The site on the target was marked by an exposed phenylalanine, lying beside a tyrosine and close to a short loop that carried a proline and two lysines. Such a surface offered a binder both grease and positive charge within a few residues. The target was a lysozyme inhibitor LprI family protein from Gammaproteobacteria, and the sequence used may be one domain of it. The binder was a minibinder of 82 residues, with a loop at its start followed by helices.

Target sequence: MKNLAFVFLMFTLSSVCCAEPYLYEDGAYKFKAENIDECYGLGTSSPILGVCQKYFRNLAKNKLDTSYNNLLSKLTRDKSELIAAQLKWEEFSNLQCQFEAKASEANSKPSKVYFEINNICMDNLRVVRAGYLDSIDTGCAGCVQ

Starting binder sequence: DGYNGVSENMSKEERIETLEILIEILIDDIEEAEEILKNLQEKYEKEGTEQVEGEIRFTKAYINILEEYLERAIEMLEEVKK

Co-folded model of the target and the binder:
């Protein structure tokens, strides 16, 4: 997994909301995408599409890991309840995304499209779950402990 | 963590079949990327530019990533078969 770090090191100190790092940059060879849909505009079956999709998959995974670990670190009494809820969420998400991806199976077997739909579904569910976890209040008498 | 689409809720047989298909897909993707690389190398011999040179390096890095994924999928298949 050694090459994923390339894309994030181009962030500058003088950046404002309009400074957009390249998703990939190696001298004159570089490209951008703001979201997964823009990946398809870069190319449909090229290494560029594969790298672009992997980038957003990693973003979704990192967003969820960050939100989950941040909430977990704030809890004293209720850590085990959050851990259990997240395990059940993982079970749910796997079943949901397999359900969505099965529609693409040829002859009842997984295909390249099966894995692609599964990945997109999981990435969407990860972003939604992360947002929900971020919304949970802490630090008050009626909040989770 | 594993690959999306291969998870604990699946039977041993389902996991094996899914991993075998994933491995076939990865092999096909590597072969396609190697053909792309060959075409870029031929283009570089005709019209060597910084852009084409960068595309070559990128394509090699992509092949390395796919080879790592393939190795991981094979490891997972071996573990499931135990």
């Amino acid at each position: 997994m050694k090459n994923l770090a390339f894309v994030f090191l181009m962030f500058t100190l003088s950046s404002v909301c309009c400074a957009e790092p390249y998703l990939y940059e190696d001298g004159a060879y570089k490209f951008k995408a703001e979201n997964i849909d823009e990946c398809y505009g870069l190319g449909t079956s090229s290494p560029i599409l594969g790298v672009c999709q992997k980038y957003f998959r990693n973003l979704a995974k990192n967003k969820l890991d960050t939100s989950y670990n941040n909430l977990l670190s704030k809890l004293t009494r209720d850590k085990s309840e959050l851990i259990a809820a997240q395990l059940k969420w993982e079970e749910f998400s796997n079943l949901q995304c397999q359900f969505e991806a099965k529609a693409s199976e040829a002859n009842s077997k997984p295909s390249k499209v099966y894995f692609e739909i599964n990945n997109i579904c999981m990435d969407n569910l990860r972003v939604v779950r992360a947002g929900y976890l971020d919304s949970i209040d802490t630090g008050c008498a009626g909040c989770v402990q | 963590d594993g690959y999306n689409g291969v998870s604990e809720n699946m039977s041993k047989e389902e996991r094996i079949e899914t991993l075998e298909i994933l491995i076939e897909i990865l092999i096909d993707d590597i072969e396609e990327a190697e053909e792309i690389l060959k075409n870029l190398q031929e283009k570089y011999e005709k019209e060597g530019t910084e852009q084409v040179e960068g595309e070559i390096r990128f394509t090699k890095a992509y092949i390395n990533i796919l080879e790592e994924y393939l190795e991981r999928a094979i490891e997972m298949l071996e573990e499931v078969k135990k």

The phenylalanine was F115 of the target. In the starting design, T18, L22 and I25 on the binder's first helix packed against it, while I21 covered the neighboring P110. A second patch, made of Y24, Y29, F31, P47, I48 and V51 of the target, surrounded F58 on the binder's second helix. A third region was polar: the binder's opening loop met target residues Q98, N119 and R126 there.

All structures and effects below were computed, not measured; each effect was read from how a structure prediction model scored the interface. Each variant was compared with the best design so far, called the baseline, which at first was the starting design.

## Y3->E

Y3 sat in the binder's opening loop and had no lasting contact with the target. The mutation replaced a large aromatic side chain with a shorter, negatively charged one. On this reading, Y3->E was a large predicted loss for binding, and the starting design remained the baseline. E3 came only marginally near R57 of the target, while the neighboring N4 lost its hydrogen bonds to N119 and R126 and its packing on M122. The tyrosine's bulk may have helped to settle the loop, since an acid near an arginine should not in itself have been unfavorable.

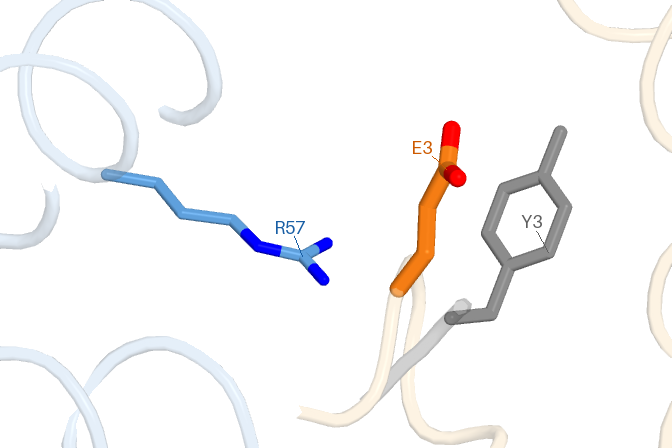
Close-up of Y3->E, with the old side chain in gray, the new one in orange and target residue R57 in blue. Here and below, any dashes link polar atoms that lie close in one sampled model; the description keeps to bonds found in a majority of the models.

## I65->V

I65, on the second helix of the binder, packed on K54 of the target. The mutation to valine shortened the side chain but kept it hydrophobic. Were I65->V adopted, the model expected the target to be held about equally tightly, so the baseline did not change. V65 no longer made a lasting contact with K54. The likely reason is that the lost contact was small and contributed little.

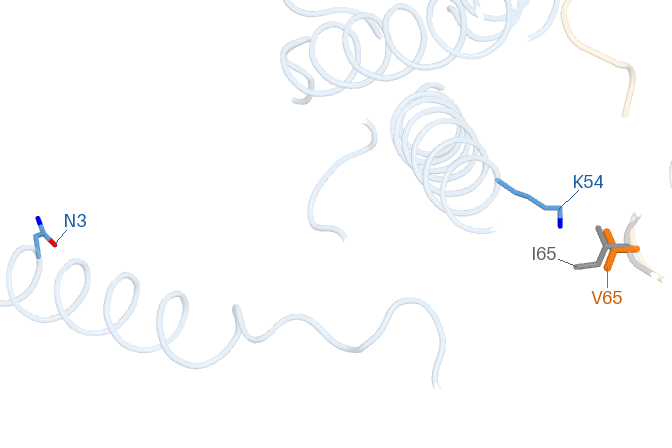
Close-up of I65->V with target residues N3 and K54.

## I21->E

I21 lay on the first helix and packed on P110 of the target. Glutamate put a negative charge in place of a hydrophobic side chain. With I21->E swapped in, the binder was predicted to end up much weaker, and the variant was set aside. The model gave no reliable placement for the complex, so no new contacts could be read. A charged group probably suited the proline surface poorly, even with K109 and K112 of the target nearby.

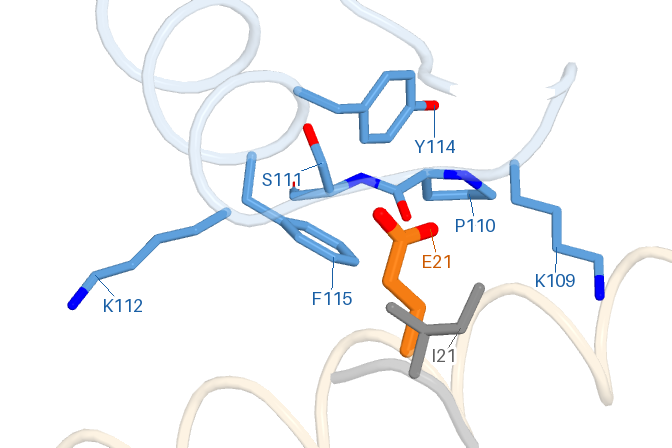
Close-up of I21->E, the variant laid onto the earlier design's pose, with target residues K109, P110, S111, K112, Y114 and F115.

## E55->V

E55, on the second helix, rested against Y29 of the target. Valine removed the charge and made the side chain shorter. With E55->V in place, predicted binding fell sharply, and the baseline stayed as it was. Again the model did not settle on a trustworthy pose. The contacts do not explain the size of the drop, because valine is not an obvious mismatch for a tyrosine; the shorter reach may have played a part.

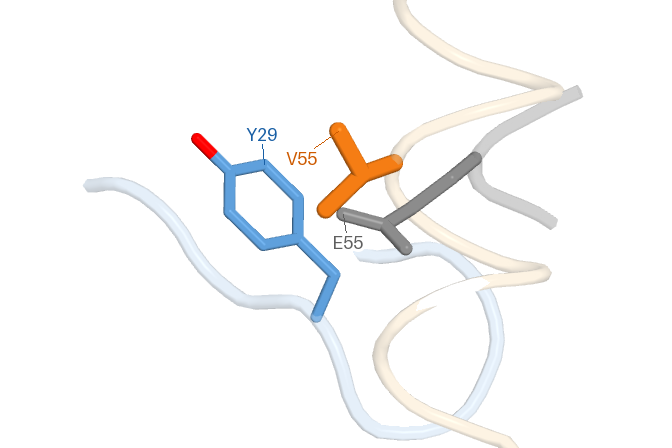
Close-up of E55->V with target residue Y29.

## I36->R

I36 stood on the first helix and packed on P47, part of the target's hydrophobic patch. Arginine was longer and positively charged. The variant I36->R was examined next, and the computed verdict was a large reduction in binding, which left the baseline unchanged. No dependable pose was obtained. The likely cause is the exchange of a compact hydrophobic side chain for a charged one against a proline.

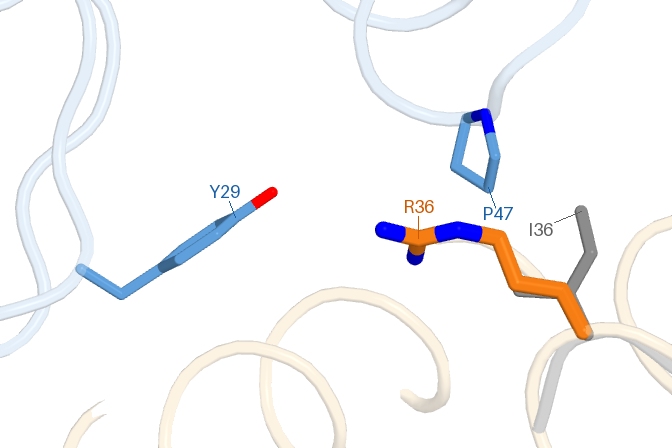
Close-up of I36->R, the variant laid onto the earlier design's pose, with target residues Y29 and P47.

## E32->N

E32, also on the first helix, had no lasting contact with the target. Asparagine was smaller and uncharged. In the mutant E32->N, target binding was predicted to be preserved, with no clear difference from the baseline, which was kept. N32 made no lasting contact either, although E14 of the binder now formed a salt bridge with K102 of the target. The position probably lay too far from the target for its charge to matter much.

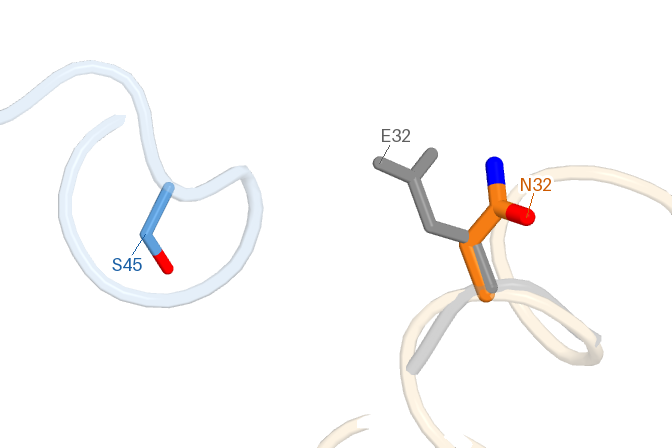
Close-up of E32->N with target residue S45.

## N4->S

N4, in the opening loop, formed hydrogen bonds with N119 and R126 of the target and packed on M122. Serine was smaller but still polar. The mutation N4->S came out as a non-event for predicted binding, and the baseline still stood. S4 formed hydrogen bonds with R57, N118 and N119, and the salt bridge between E14 and the target's K102 appeared here too. One small polar group had probably done much the same work as the other.

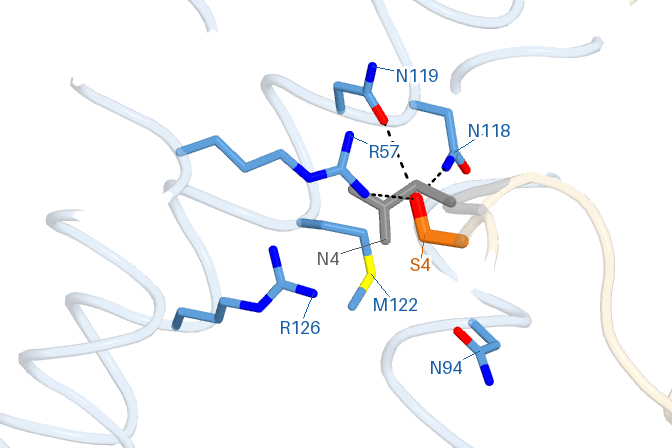
Close-up of N4->S with target residues R57, N94, N118, N119, M122 and R126.

## A61->L

A61 was on the second helix and had no lasting contact with the target. Leucine added a larger hydrophobic side chain. Were A61->L adopted, the target was predicted to be held more tightly, and this variant became the new baseline. L61 packed on Y24 of the target. Elsewhere, E17 gained a salt bridge with K109, and Y69 a hydrogen bond to R57. The added hydrophobic cover over Y24 is a plausible reason, though the other new contacts may have contributed.

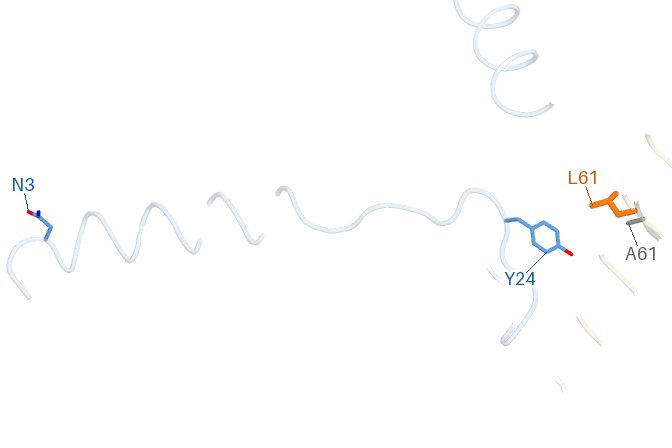
Close-up of A61->L with target residues N3 and Y24.

## T18->L

T18, on the first helix of the new baseline, packed on P110 and F115 of the target. Leucine was larger and wholly hydrophobic. With T18->L swapped in, the binder was predicted to bind much as the baseline did, so L61 alone was carried forward. L18 kept both contacts and added Y114, while Q51 packed on Y29. The threonine probably already covered this surface well enough that extra bulk brought no clear advantage.

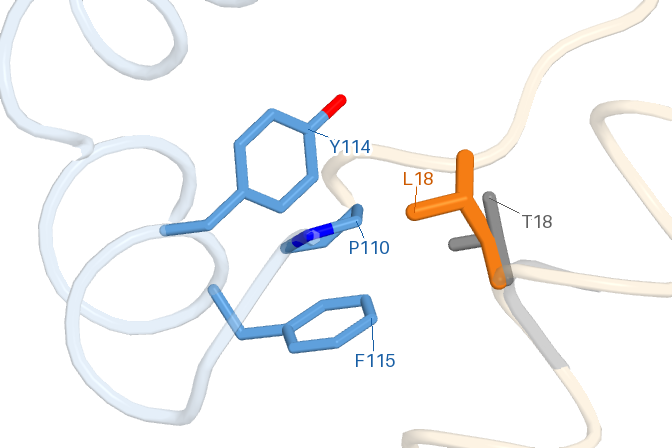
Close-up of T18->L with target residues P110, Y114 and F115.

## N4->A

In the current baseline, N4 packed on N118, N119 and M122 of the target and formed hydrogen bonds with N119 and R126. Alanine took away the polar group. With N4->A in place, predicted binding stayed level, and the baseline was retained. A4 still packed on N118 and N119, but the hydrogen bonds were gone, as was the one between Y69 and R57. Asparagine's hydrogen bonds probably gave little net benefit, since polar groups can also bond with water.

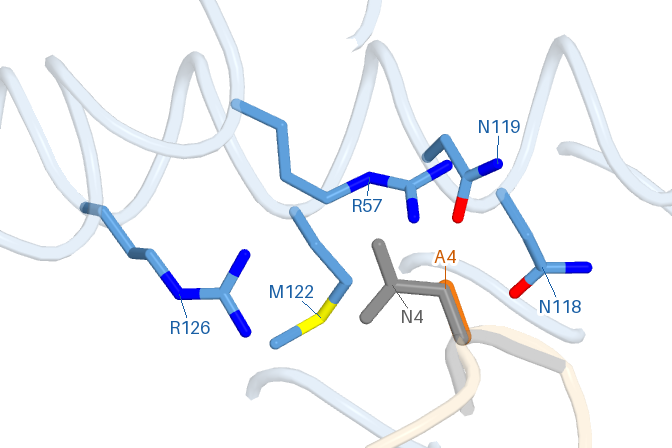
Close-up of N4->A with target residues R57, N118, N119, M122 and R126.

## D29->Q

D29, on the first helix, formed a salt bridge with K112 of the target. Glutamine was longer and polar but carried no charge. The variant D29->Q was examined in the same way, and the computed verdict was no clear effect on binding; the baseline was kept. Q29 made only slight contact with K112. This single salt bridge was probably worth little overall.

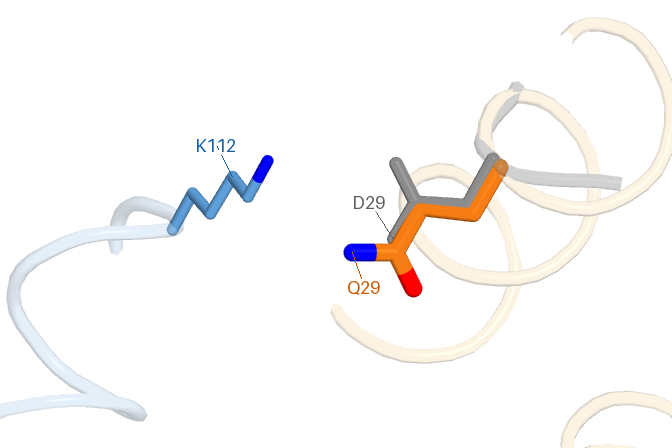
Close-up of D29->Q with target residue K112.

## I25->W

I25, on the first helix, packed on K112 and F115 of the target. Tryptophan offered a much larger aromatic surface. In the mutant I25->W, target binding was predicted to be diminished, and the baseline did not move. W25 kept both contacts and added P110 and S111, while Y69 lost its hydrogen bond to R57. That loss had also occurred with N4->A, without a clear penalty. The bulk of the tryptophan probably fitted this surface less well, despite its wider contact.

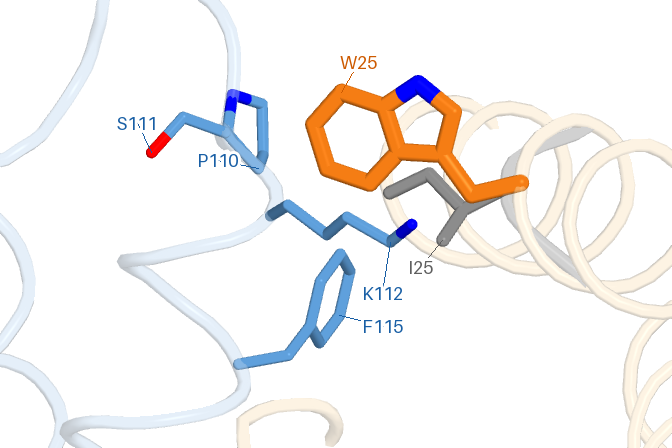
Close-up of I25->W with target residues P110, S111, K112 and F115.

## I21->L

I21 now packed on K109 and P110 of the target. Leucine was of equal size and equally hydrophobic, but branched differently. The mutation I21->L was, by prediction, a loss for binding, and the isoleucine stayed in the baseline. L21 packed on P110, S111 and F115. E32, Q51 and Y69 gained contacts with S46, Y29 and K54, whereas E17, T18 and L61 lost theirs with K109, P110 and Y24. The change of shape probably disturbed the neighboring packing.

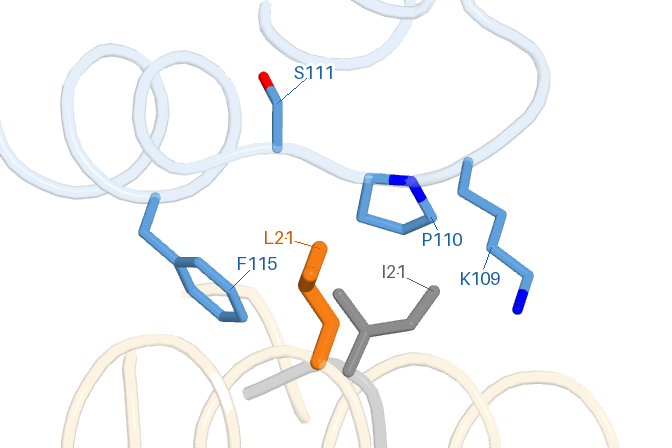
Close-up of I21->L with target residues K109, P110, S111 and F115.

## F58->L

F58, on the second helix, sat among Y24, Y29, F31, P47, I48 and V51 of the target. Leucine kept the hydrophobic character but was smaller and not aromatic. Were F58->L adopted, the target was predicted to be held more tightly, and the variant became the baseline, now carrying L61 and L58. L58 touched the same six residues. Q51, R57 and T59 gained packing on Y29, D26 and P47, while E50 and Y62 lost theirs on A28 and V51. The smaller side chain probably fitted the patch with less crowding.

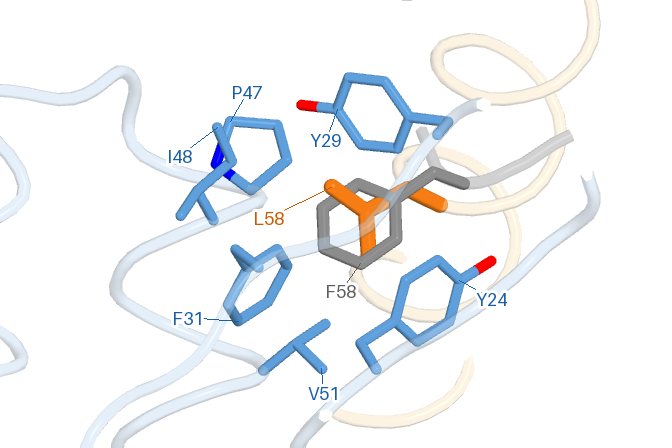
Close-up of F58->L with target residues Y24, Y29, F31, P47, I48 and V51.

## N4->D

In this baseline, N4 packed on N118 and M122 of the target, and its backbone formed a hydrogen bond with N118. Aspartate was nearly the same size but negatively charged. With N4->D swapped in, the binder was predicted to be stronger, and D4 joined L58 and L61 in the baseline. D4 formed salt bridges with R57 and R126, kept its packing, and had a backbone hydrogen bond to N119. D1 and G2 also gained contacts with K61, and Y3 with F115. The attraction to two arginines probably outweighed the like charge of nearby D123.

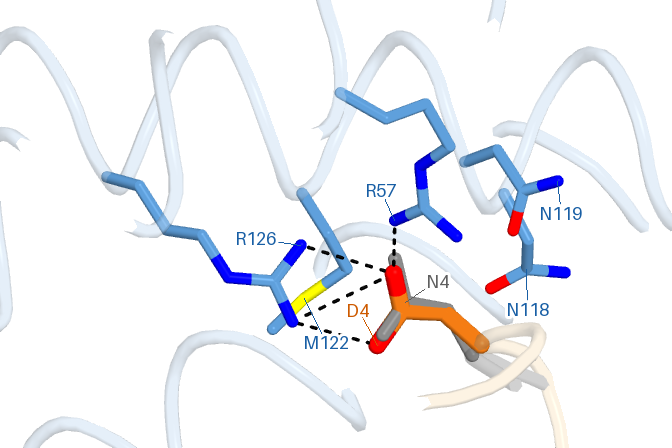
Close-up of N4->D with target residues R57, N118, N119, M122 and R126.

## E17->Q

E17, on the first helix, formed a salt bridge with K109 of the target. Glutamine kept the length but removed the charge. With E17->Q in place, predicted binding stayed level, and the baseline was left as it stood. Q17 only grazed K109, and M10 lost its packing on Q98. The salt bridge probably added little at this position.

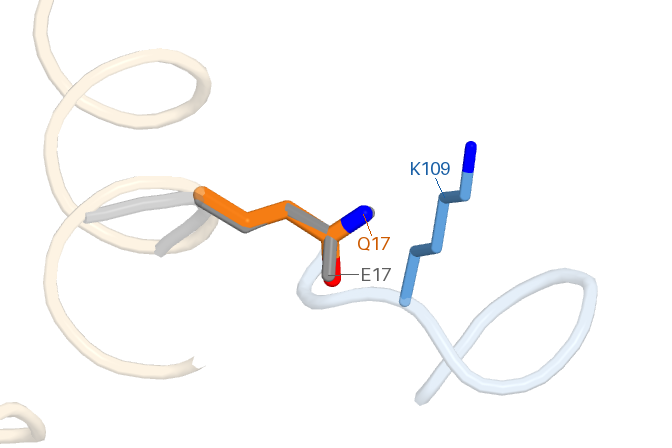
Close-up of E17->Q with target residue K109.

## What this target wants from a binder

The best design overall combined A61->L + F58->L + N4->D, and was predicted to bind far better than the starting design.

Final binder sequence: DGYDGVSENMSKEERIETLEILIEILIDDIEEAEEILKNLQEKYEKEGTEQVEGEIRLTKLYINILEEYLERAIEMLEEVKK

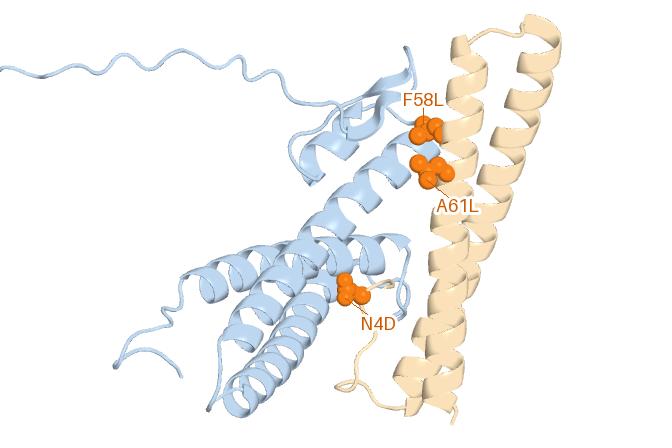
The whole final complex, with the target in pale blue, the binder in pale orange and the side chains that differ from the start as orange spheres.

The predictions favored hydrophobic side chains of fitted size on the two helices. Around the target's Y24, Y29, F31, P47, I48 and V51, leucine was preferred to phenylalanine at position 58 and to alanine at position 61. Against P110 and F115, isoleucine served best at positions 21 and 25: leucine and glutamate were both worse at 21, and tryptophan was worse at 25. Position 36, facing P47, did not accept arginine.

In the opening loop, the predictions favored a negative charge at position 4, facing R57 and R126. Asparagine, serine and alanine there were roughly equivalent, so polarity alone seemed to count for little. Charge was not useful everywhere, however: the salt bridges of E17 with K109 and D29 with K112 could each be removed singly without a clear predicted cost.

Y3 and E55 were best left alone, as the one replacement tried at each was predicted to be very costly, for reasons the contacts only partly explain. Positions 18, 32 and 65 tolerated the single changes tried. For this target, the predictions therefore advise against charge on the proline-facing helix positions, against bulk added merely to gain contacts, and in favor of an acid where two arginines can meet it.